Designing a minibinder against a bacterial HU family protein

The target was an HU family protein, one of the small proteins that bind and bend bacterial DNA.

Target sequence: MKKAELIAKIADEAKIPRAAAERAINSFMKVVVEALKAGDKVSLPGFGTFMVAERAARKGRNPRTGEEIQIPAVKVPKFKIGKNLKEAVRS

Starting binder, 86 residues: GNSSSSERLILKLILYIFLYALAQVAIEIAEENGLSKDEKIEVNVEFDGDTDEEIQSLFKGKTIKELKEVQDELEDKMIKIIEKMQ

Here is the predicted structure of the unmutated complex.
């Protein structure tokens, strides 16, 4: 519902057909998702970088018992905000 | 500073699109790994020395369901920005 309204407003602003705006937005999302799942970075100079860091499995301690535990490997999606976008958050 | 009001709105729109994409990546990775909708997902948003804690907090301690709610909020913000541009 809200996504469809967003697509329509983007299409009007860009003066392109709604179907084209929808395809562009969905394709951008798909490309970023697939690139990060494949271990690639998506860098947009000045705007930011999408990446995935893996934190390897390691040993830790249970804070309640003090027992050694295994901390499993985990993928952590990450976005480093670039200079141009930092200025936008100040408003 | 010297950016026009329209340029700041465009930059905000771009930021929210990117945060939306980040939420989508986090959801899909969690679903591929078989996390339940109640399990918390780690997502990292970094600033180079800046302190915009509101953006960092959008993703802290969120589940799949809550990340979808973040996406809905981002859609609302983007719609409002586009309306201001008209």
């Amino acid at each position: 519902m809200k996504k469809a309204e967003l697509i329509a407003k983007i299409a009007d602003e860009a003066k392109i057909p709604r179907a084209a705006a929808e395809r562009a937005i969905n394709s951008f999302m798909k490309v970023v998702v697939e690139a990060l799942k494949a271990g690639d970075k998506v860098s947009l100079p000045g705007f930011g970088t999408f990446m995935v860091a893996e934190r390897a499995a390691r040993k830790g301690r249970n804070p309640r018992t003090g027992e050694e535990i295994q901390i499993p490997a985990v993928k952590v999606p990450k976005f480093k905000i670039g200079k141009n976008l930092k200025e936008a958050v100040r408003s | 500073g010297n950016s026009s009001s329209s340029e700041r709105l465009i930059l905000k729109l771009i930021l929210y699109i990117f945060l939306y994409a980040l939420a989508q990546v986090a959801i899909e990775i969690a679903e591929e790994n078989g996390l339940s909708k109640d399990e918390k997902i780690e997502v990292n948003v970094e600033f180079d020395g800046d302190t915009d804690e509101e953006i960092q907090s959008l993703f802290k301690g969120k589940t799949i369901k809550e990340l979808k709610e973040v996406q809905d909020e981002l859609e609302d913000k983007m719609i409002k920005i586009i309306e201001k541009m008209q």

The site spanned helices and strands. Target F28, M29, L44, F47, F50, F79 and L85 formed a hydrophobic surface facing binder helix 1. The target strand from V76 to I81 paired with binder strand 1, and the target's lysine-rich first helix met binder helix 3.

Nothing here was made or measured, so all structures and binding effects are predictions. Each candidate was built on the baseline, the best design up to that point, and compared with it.

Candidate 1. A to Y at position 21 was expected to hurt badly. Binder A21, in helix 1, had rested against target M29 and F50, and the variant had no reliable modelled placement. A tyrosine ring probably could not fit where a methyl group had. The baseline kept alanine.

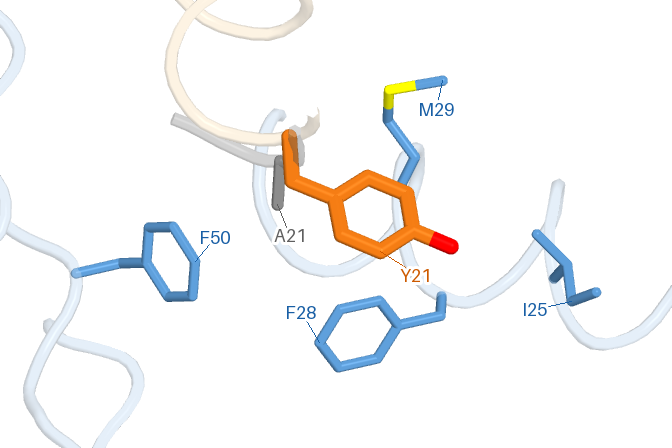
A to Y at position 21, with the old side chain gray, the new one orange, and target I25, F28, M29 and F50 blue. These views use one predicted model apiece and draw its polar contacts as dashes; the description keeps to bonds found in a majority of the models.

Candidate 2. V to I at position 25 had a neutral predicted effect and was not adopted. This helix 1 side chain kept target V33 and L36, gained V32 and F50, and lost P77. The hydrophobic patch apparently accepted an extra carbon without rewarding it.

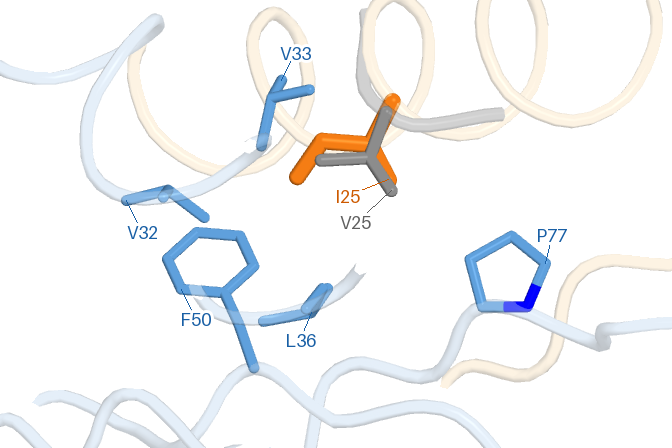
V to I at position 25, with target V32, V33, L36, F50 and P77.

Candidate 3. For L to K at position 22, the predicted effect was strongly negative. The leucine, in helix 1, had lain against target P77, K78 and F79. With lysine, no dependable complex emerged, plausibly because a charge was forced into a largely nonpolar space beside a target lysine. Leucine stayed.

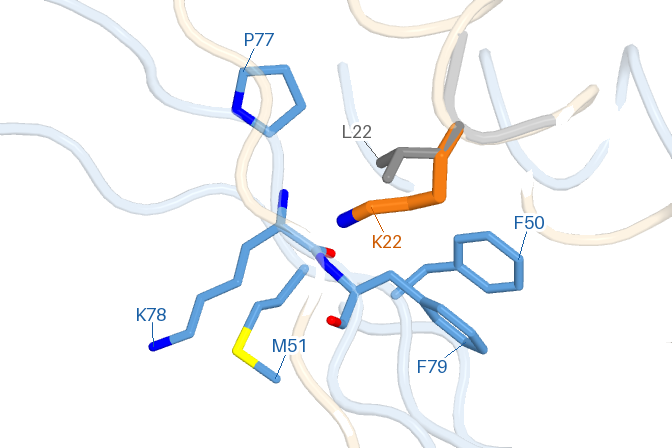
L to K at position 22, laid onto the earlier pose, with target F50, P77, K78 and F79.

Candidate 4. E to F at position 42, with I to E at position 79, was expected to hurt greatly and was discarded. Binder loop residue E42 had formed a salt bridge with target R55, while I79 in helix 3 had contacted target E5, L6 and K9. The variant's position was uncertain. Losing the bridge or putting an acid near E5 and L6 could each have been responsible.

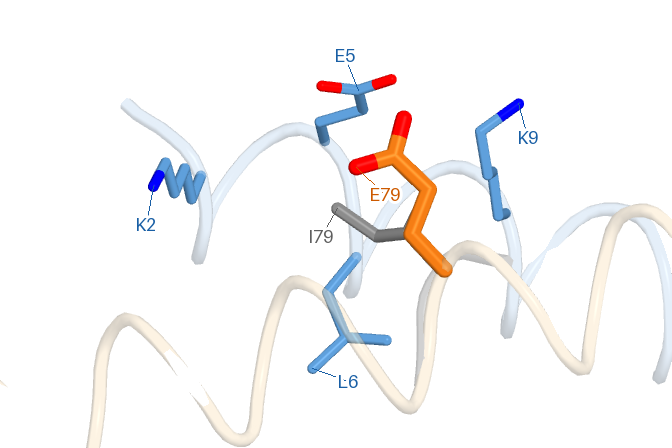
I to E at position 79, laid onto the earlier pose, with target K2, E5, L6 and K9.

Candidate 5. Q to H at position 24 was expected to help, and became the baseline. The glutamine in helix 1 had only grazed target M29 and V33, whereas histidine settled against M29. Its flat ring may have offered methionine a better surface. Nearby, binder A21 gained target F28, and binder V25 lost target L36.

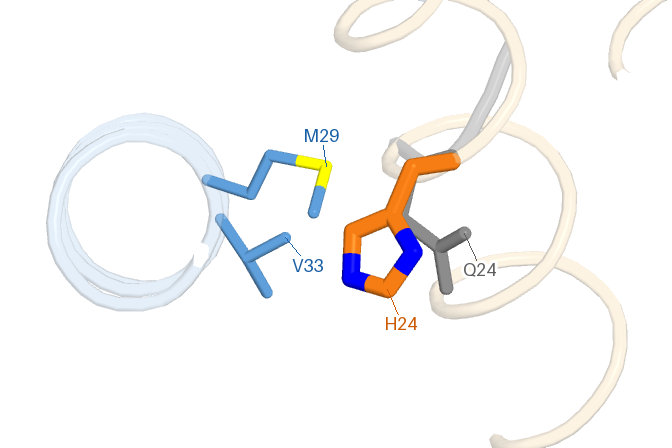
Q to H at position 24, with target M29 and V33.

Candidate 6. E to K at position 75 had a large negative predicted effect. The helix 3 glutamate had leaned on target K2 and K3 and hydrogen-bonded to the K3 backbone. The variant could not be placed reliably, and repulsion among the lysines was a likely cause. The baseline stood.

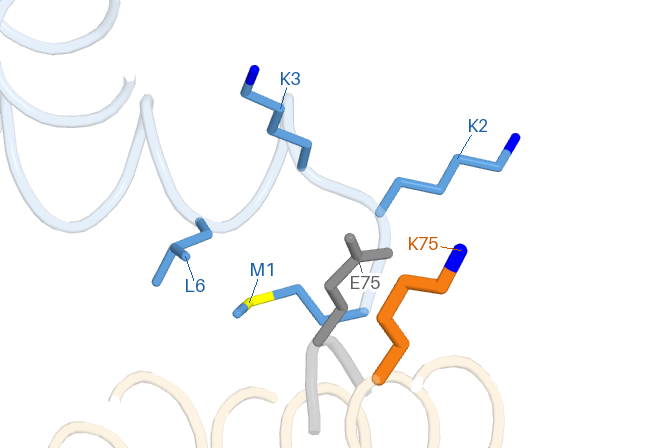
E to K at position 75, with target M1, K2, K3 and L6.

Candidate 7. L to R at position 22 was expected to hurt severely and was dropped. Leucine's fit against target P77, K78 and F79 again gave way to an uncertain complex. Arginine and lysine together suggested that this spot did not tolerate a long, positively charged side chain.

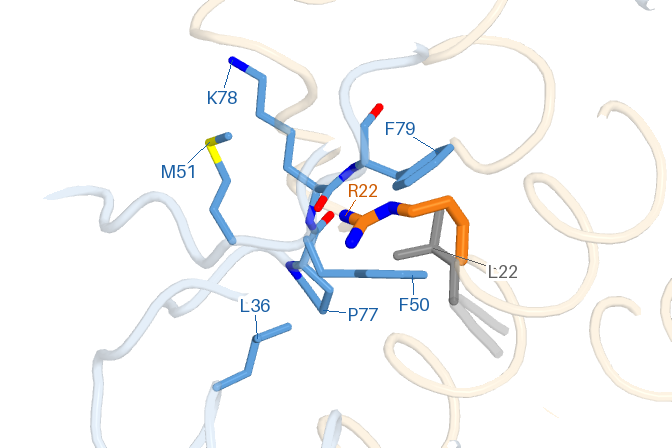
L to R at position 22, laid onto the earlier pose, with target F50, P77, K78 and F79.

Candidate 8. With E to I at position 75, the predicted effect was positive, and the substitution joined the baseline. Isoleucine gave up the hydrogen bond but stayed against target K2 and K3 and reached L6. Binder R8 also gained a hydrogen bond to the target E87 backbone. A negative charge was evidently unnecessary: a nonpolar group could probably cover L6 and the lysines' carbon stems without the repulsion lysine would bring.

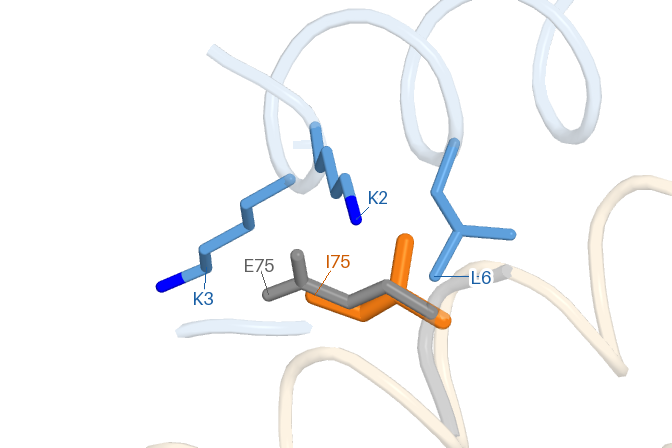
E to I at position 75, with target K2, K3 and L6.

Candidate 9. N to E at position 44, with D to Y at position 50, was expected to make little difference. Binder E44, in strand 1, kept the backbone hydrogen bonds to target P77 and F79 and added a salt bridge with R55. Binder loop position 50 only brushed the target, at K86 before and R90 after. Despite the new bridge, the pair brought no net gain and was set aside.

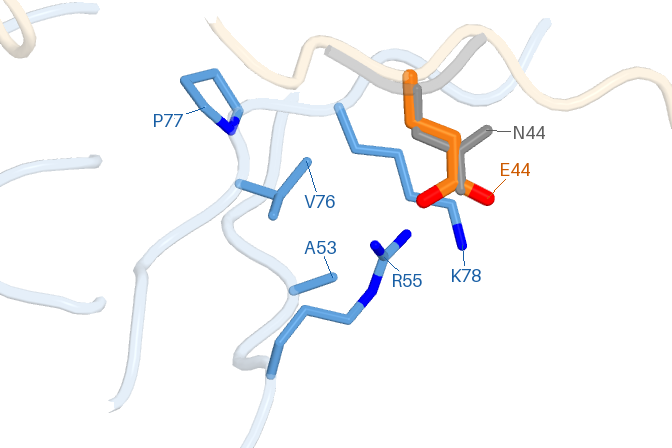
N to E at position 44, with target R55, V76, P77 and K78.

Candidate 10. V to G at position 43 was expected to hurt, so valine remained. Neither residue had much target contact from this loop, but the surroundings shifted. Binder L22 exchanged target P77 and K78 for F50, and binder E42 lost target V76 while gaining a salt bridge to R58. Flexible glycine may have loosened the entry to strand 1.

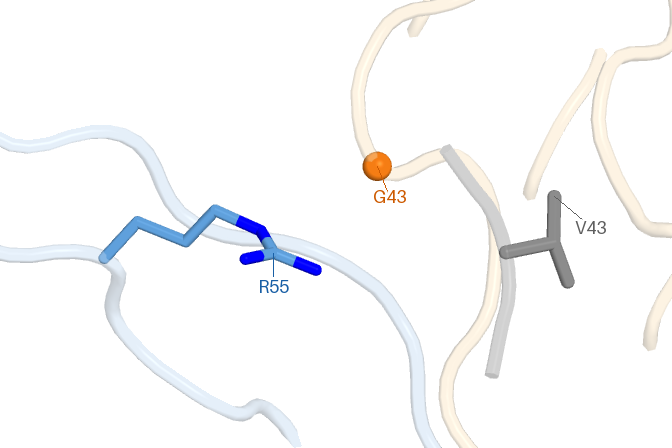
V to G at position 43, with the old binder laid onto the new pose and target R55 drawn.

Candidate 11. L to V at position 11, with F to Y at position 18, had a strongly negative predicted effect and was rejected. In helix 1, valine kept target L85 and added A88, while tyrosine met the same target residues as phenylalanine: F28, L44, F47, F50, F79 and L85. These contacts did not explain the loss. Burying a hydroxyl in so hydrophobic a pocket could have been costly, but neither substitution was tried alone.

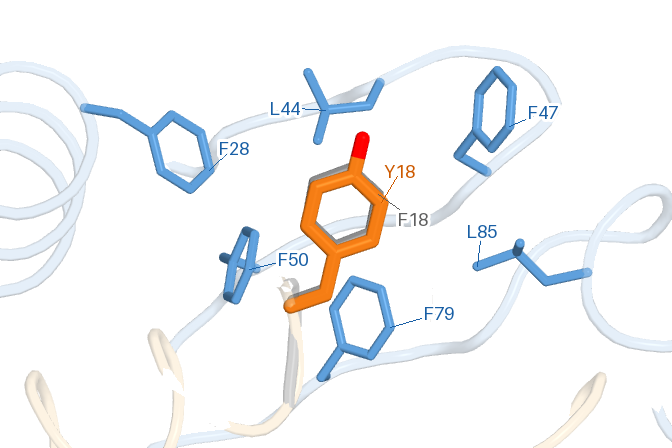
F to Y at position 18, with target F28, L44, F47, F50, F79 and L85.

Candidate 12. F to L at position 47 was expected neither to help nor to hurt. This binder loop residue still covered target I81 and now also touched K86, suggesting that an aromatic ring was not essential. The baseline kept phenylalanine.

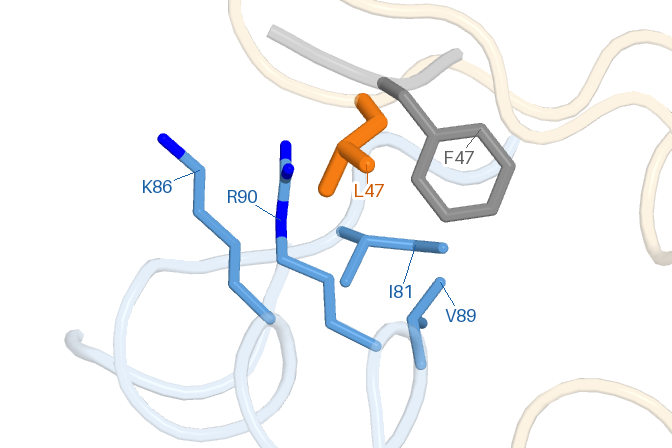
F to L at position 47, with target I81, K86, V89 and R90.

Candidate 13. For L to K at position 11, the predicted effect was negligible, and leucine was retained. Lysine preserved the contact with target L85, added N84 and formed a salt bridge with E87. Unlike position 22, this spot seemed open enough for the charged tip to find a partner.

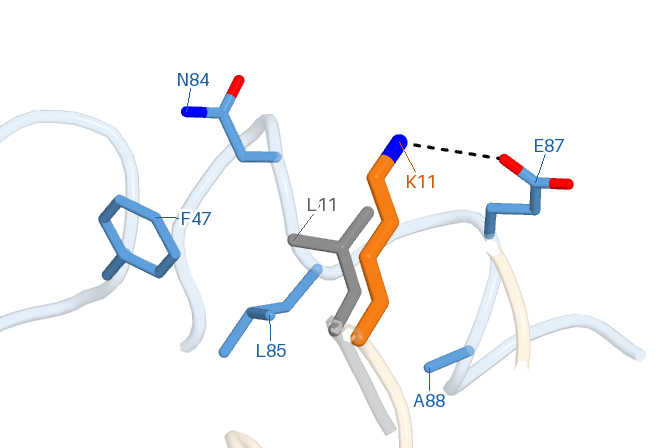
L to K at position 11, with target N84, L85, E87 and A88.

Candidate 14. K to H at position 12 left predicted binding about the same and was not kept. The helix 1 residue traded a hydrogen bond to target S91 for contact with V89, and binder E83 lost its packing against target K9. The gains and losses may have cancelled.

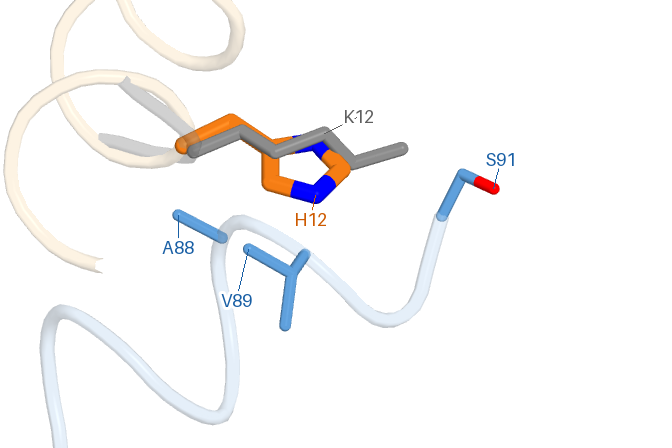
K to H at position 12, with target A88, V89 and S91.

Candidate 15. E to D at position 32, with T to S at position 63, had a neutral predicted effect. The shorter acid in helix 1 no longer lay along target K37 but kept the salt bridge, which perhaps sufficed. Binder loop position 63 had no lasting target contact in either form. Neither substitution was adopted.

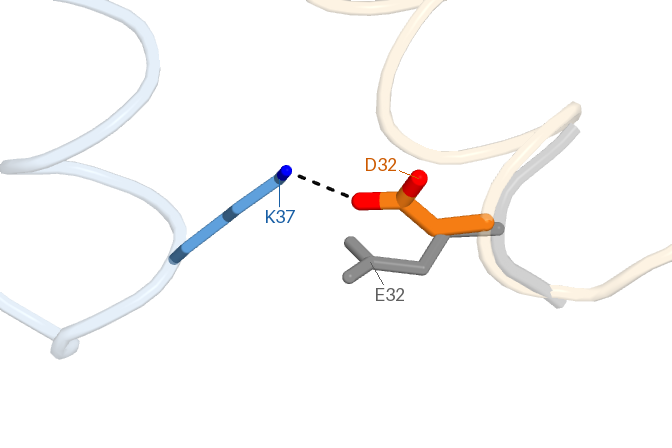
E to D at position 32, with target K37.

Candidate 16. E to V at position 46 was expected to change little, and glutamate stayed. Valine lost the salt bridge to target K78, but the strand's backbone hydrogen bonds to F79 and I81 persisted. The bond from binder R8 to target E87 also disappeared. Backbone pairing appeared to matter more here than charge.

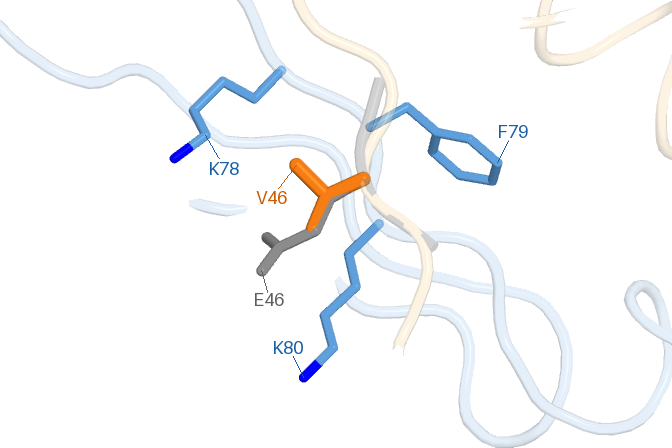
E to V at position 46, with target K78, F79 and K80.

Candidate 17. Y to R at position 20, with E to M at position 28, was expected to hurt considerably and was discarded. In helix 1, arginine scarcely reached target M29, which tyrosine had covered, while methionine kept target V33 and added K37. Binder V25 also lost target V32, and binder I75 lost target K3. Uncovering M29, or removing an acid near K37, might have caused the decline, but the two were not separated.

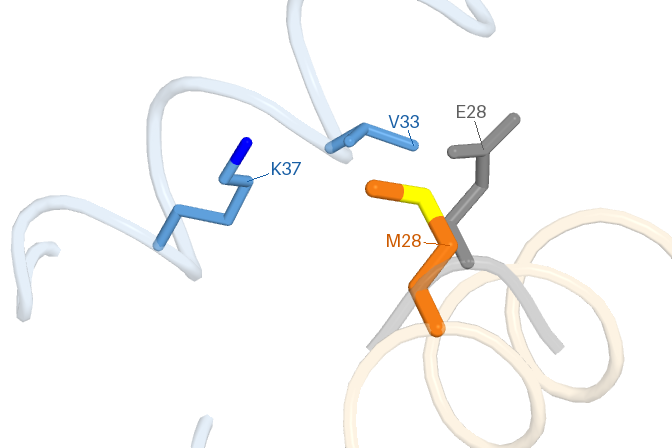
E to M at position 28, with target V33 and K37.

Candidate 18. E to D at position 42 had no appreciable predicted effect, leaving the baseline unchanged. Aspartate preserved both the salt bridge with target R55 and the contact with V76, so either acid seemed long enough.

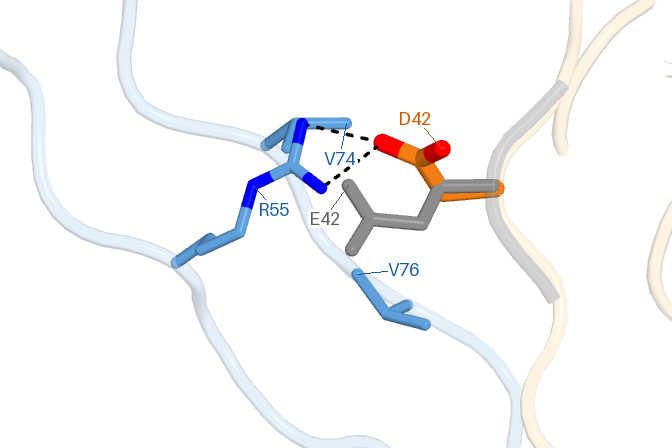
E to D at position 42, with target R55, V74 and V76.

Candidate 19. I to F at position 17, with N to I at position 44, was expected to help and was carried forward. Binder I17 had made no sustained contact from helix 1, whereas phenylalanine reached target I25, F28 and M29. Binder I44 kept the strand pairing and the contact with target K78, and added V76. Both extended hydrophobic contact, and isoleucine generally suits strands, but neither could be credited alone.

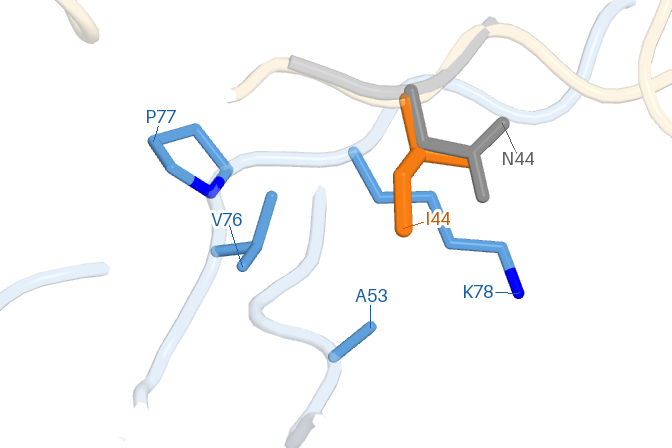
N to I at position 44, with target A53, V76, P77 and K78.

That candidate was the best overall, with predicted binding far better than the start and a confidently modelled interface. It carried I to F at position 17, Q to H at 24, N to I at 44 and E to I at 75.

Final sequence: GNSSSSERLILKLILYFFLYALAHVAIEIAEENGLSKDEKIEVIVEFDGDTDEEIQSLFKGKTIKELKEVQDELIDKMIKIIEKMQ

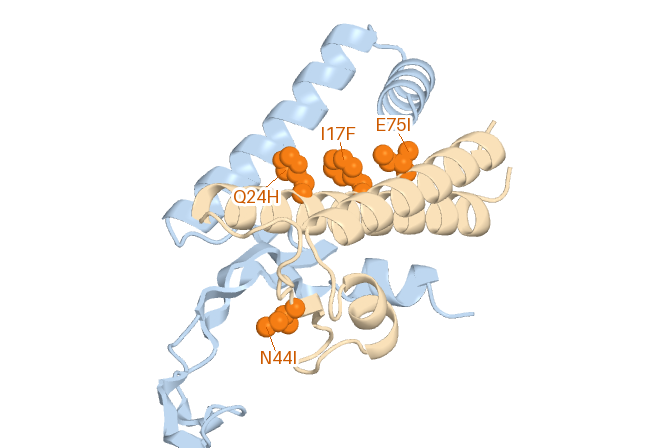
The final complex, with the target pale blue, the binder pale orange, and side chains that differ from the start as orange spheres.

For this target, the predictions favored a mostly nonpolar face on binder helix 1: phenylalanine at 18 in the aromatic pocket, small alanine at 21, leucine at 22, and valine or isoleucine at 25. The best design also set rings at 17, 20 and 24 against target M29. Binder positions 44 and 46 paired with the target strand through their backbones, while in helix 3, isoleucines at 75 and 79 covered target L6. Either acid served at binder positions 32 and 42, opposite target K37 and R55, but new salt bridges brought no evident gain.

The predictions argued against tyrosine at binder position 21, positive charge at 22, lysine at 75 and glycine at 43. More tentatively, since these came only in pairs, they discouraged a hydroxyl at 18, arginine at 20, an acid at 79 and removal of the acid at 42.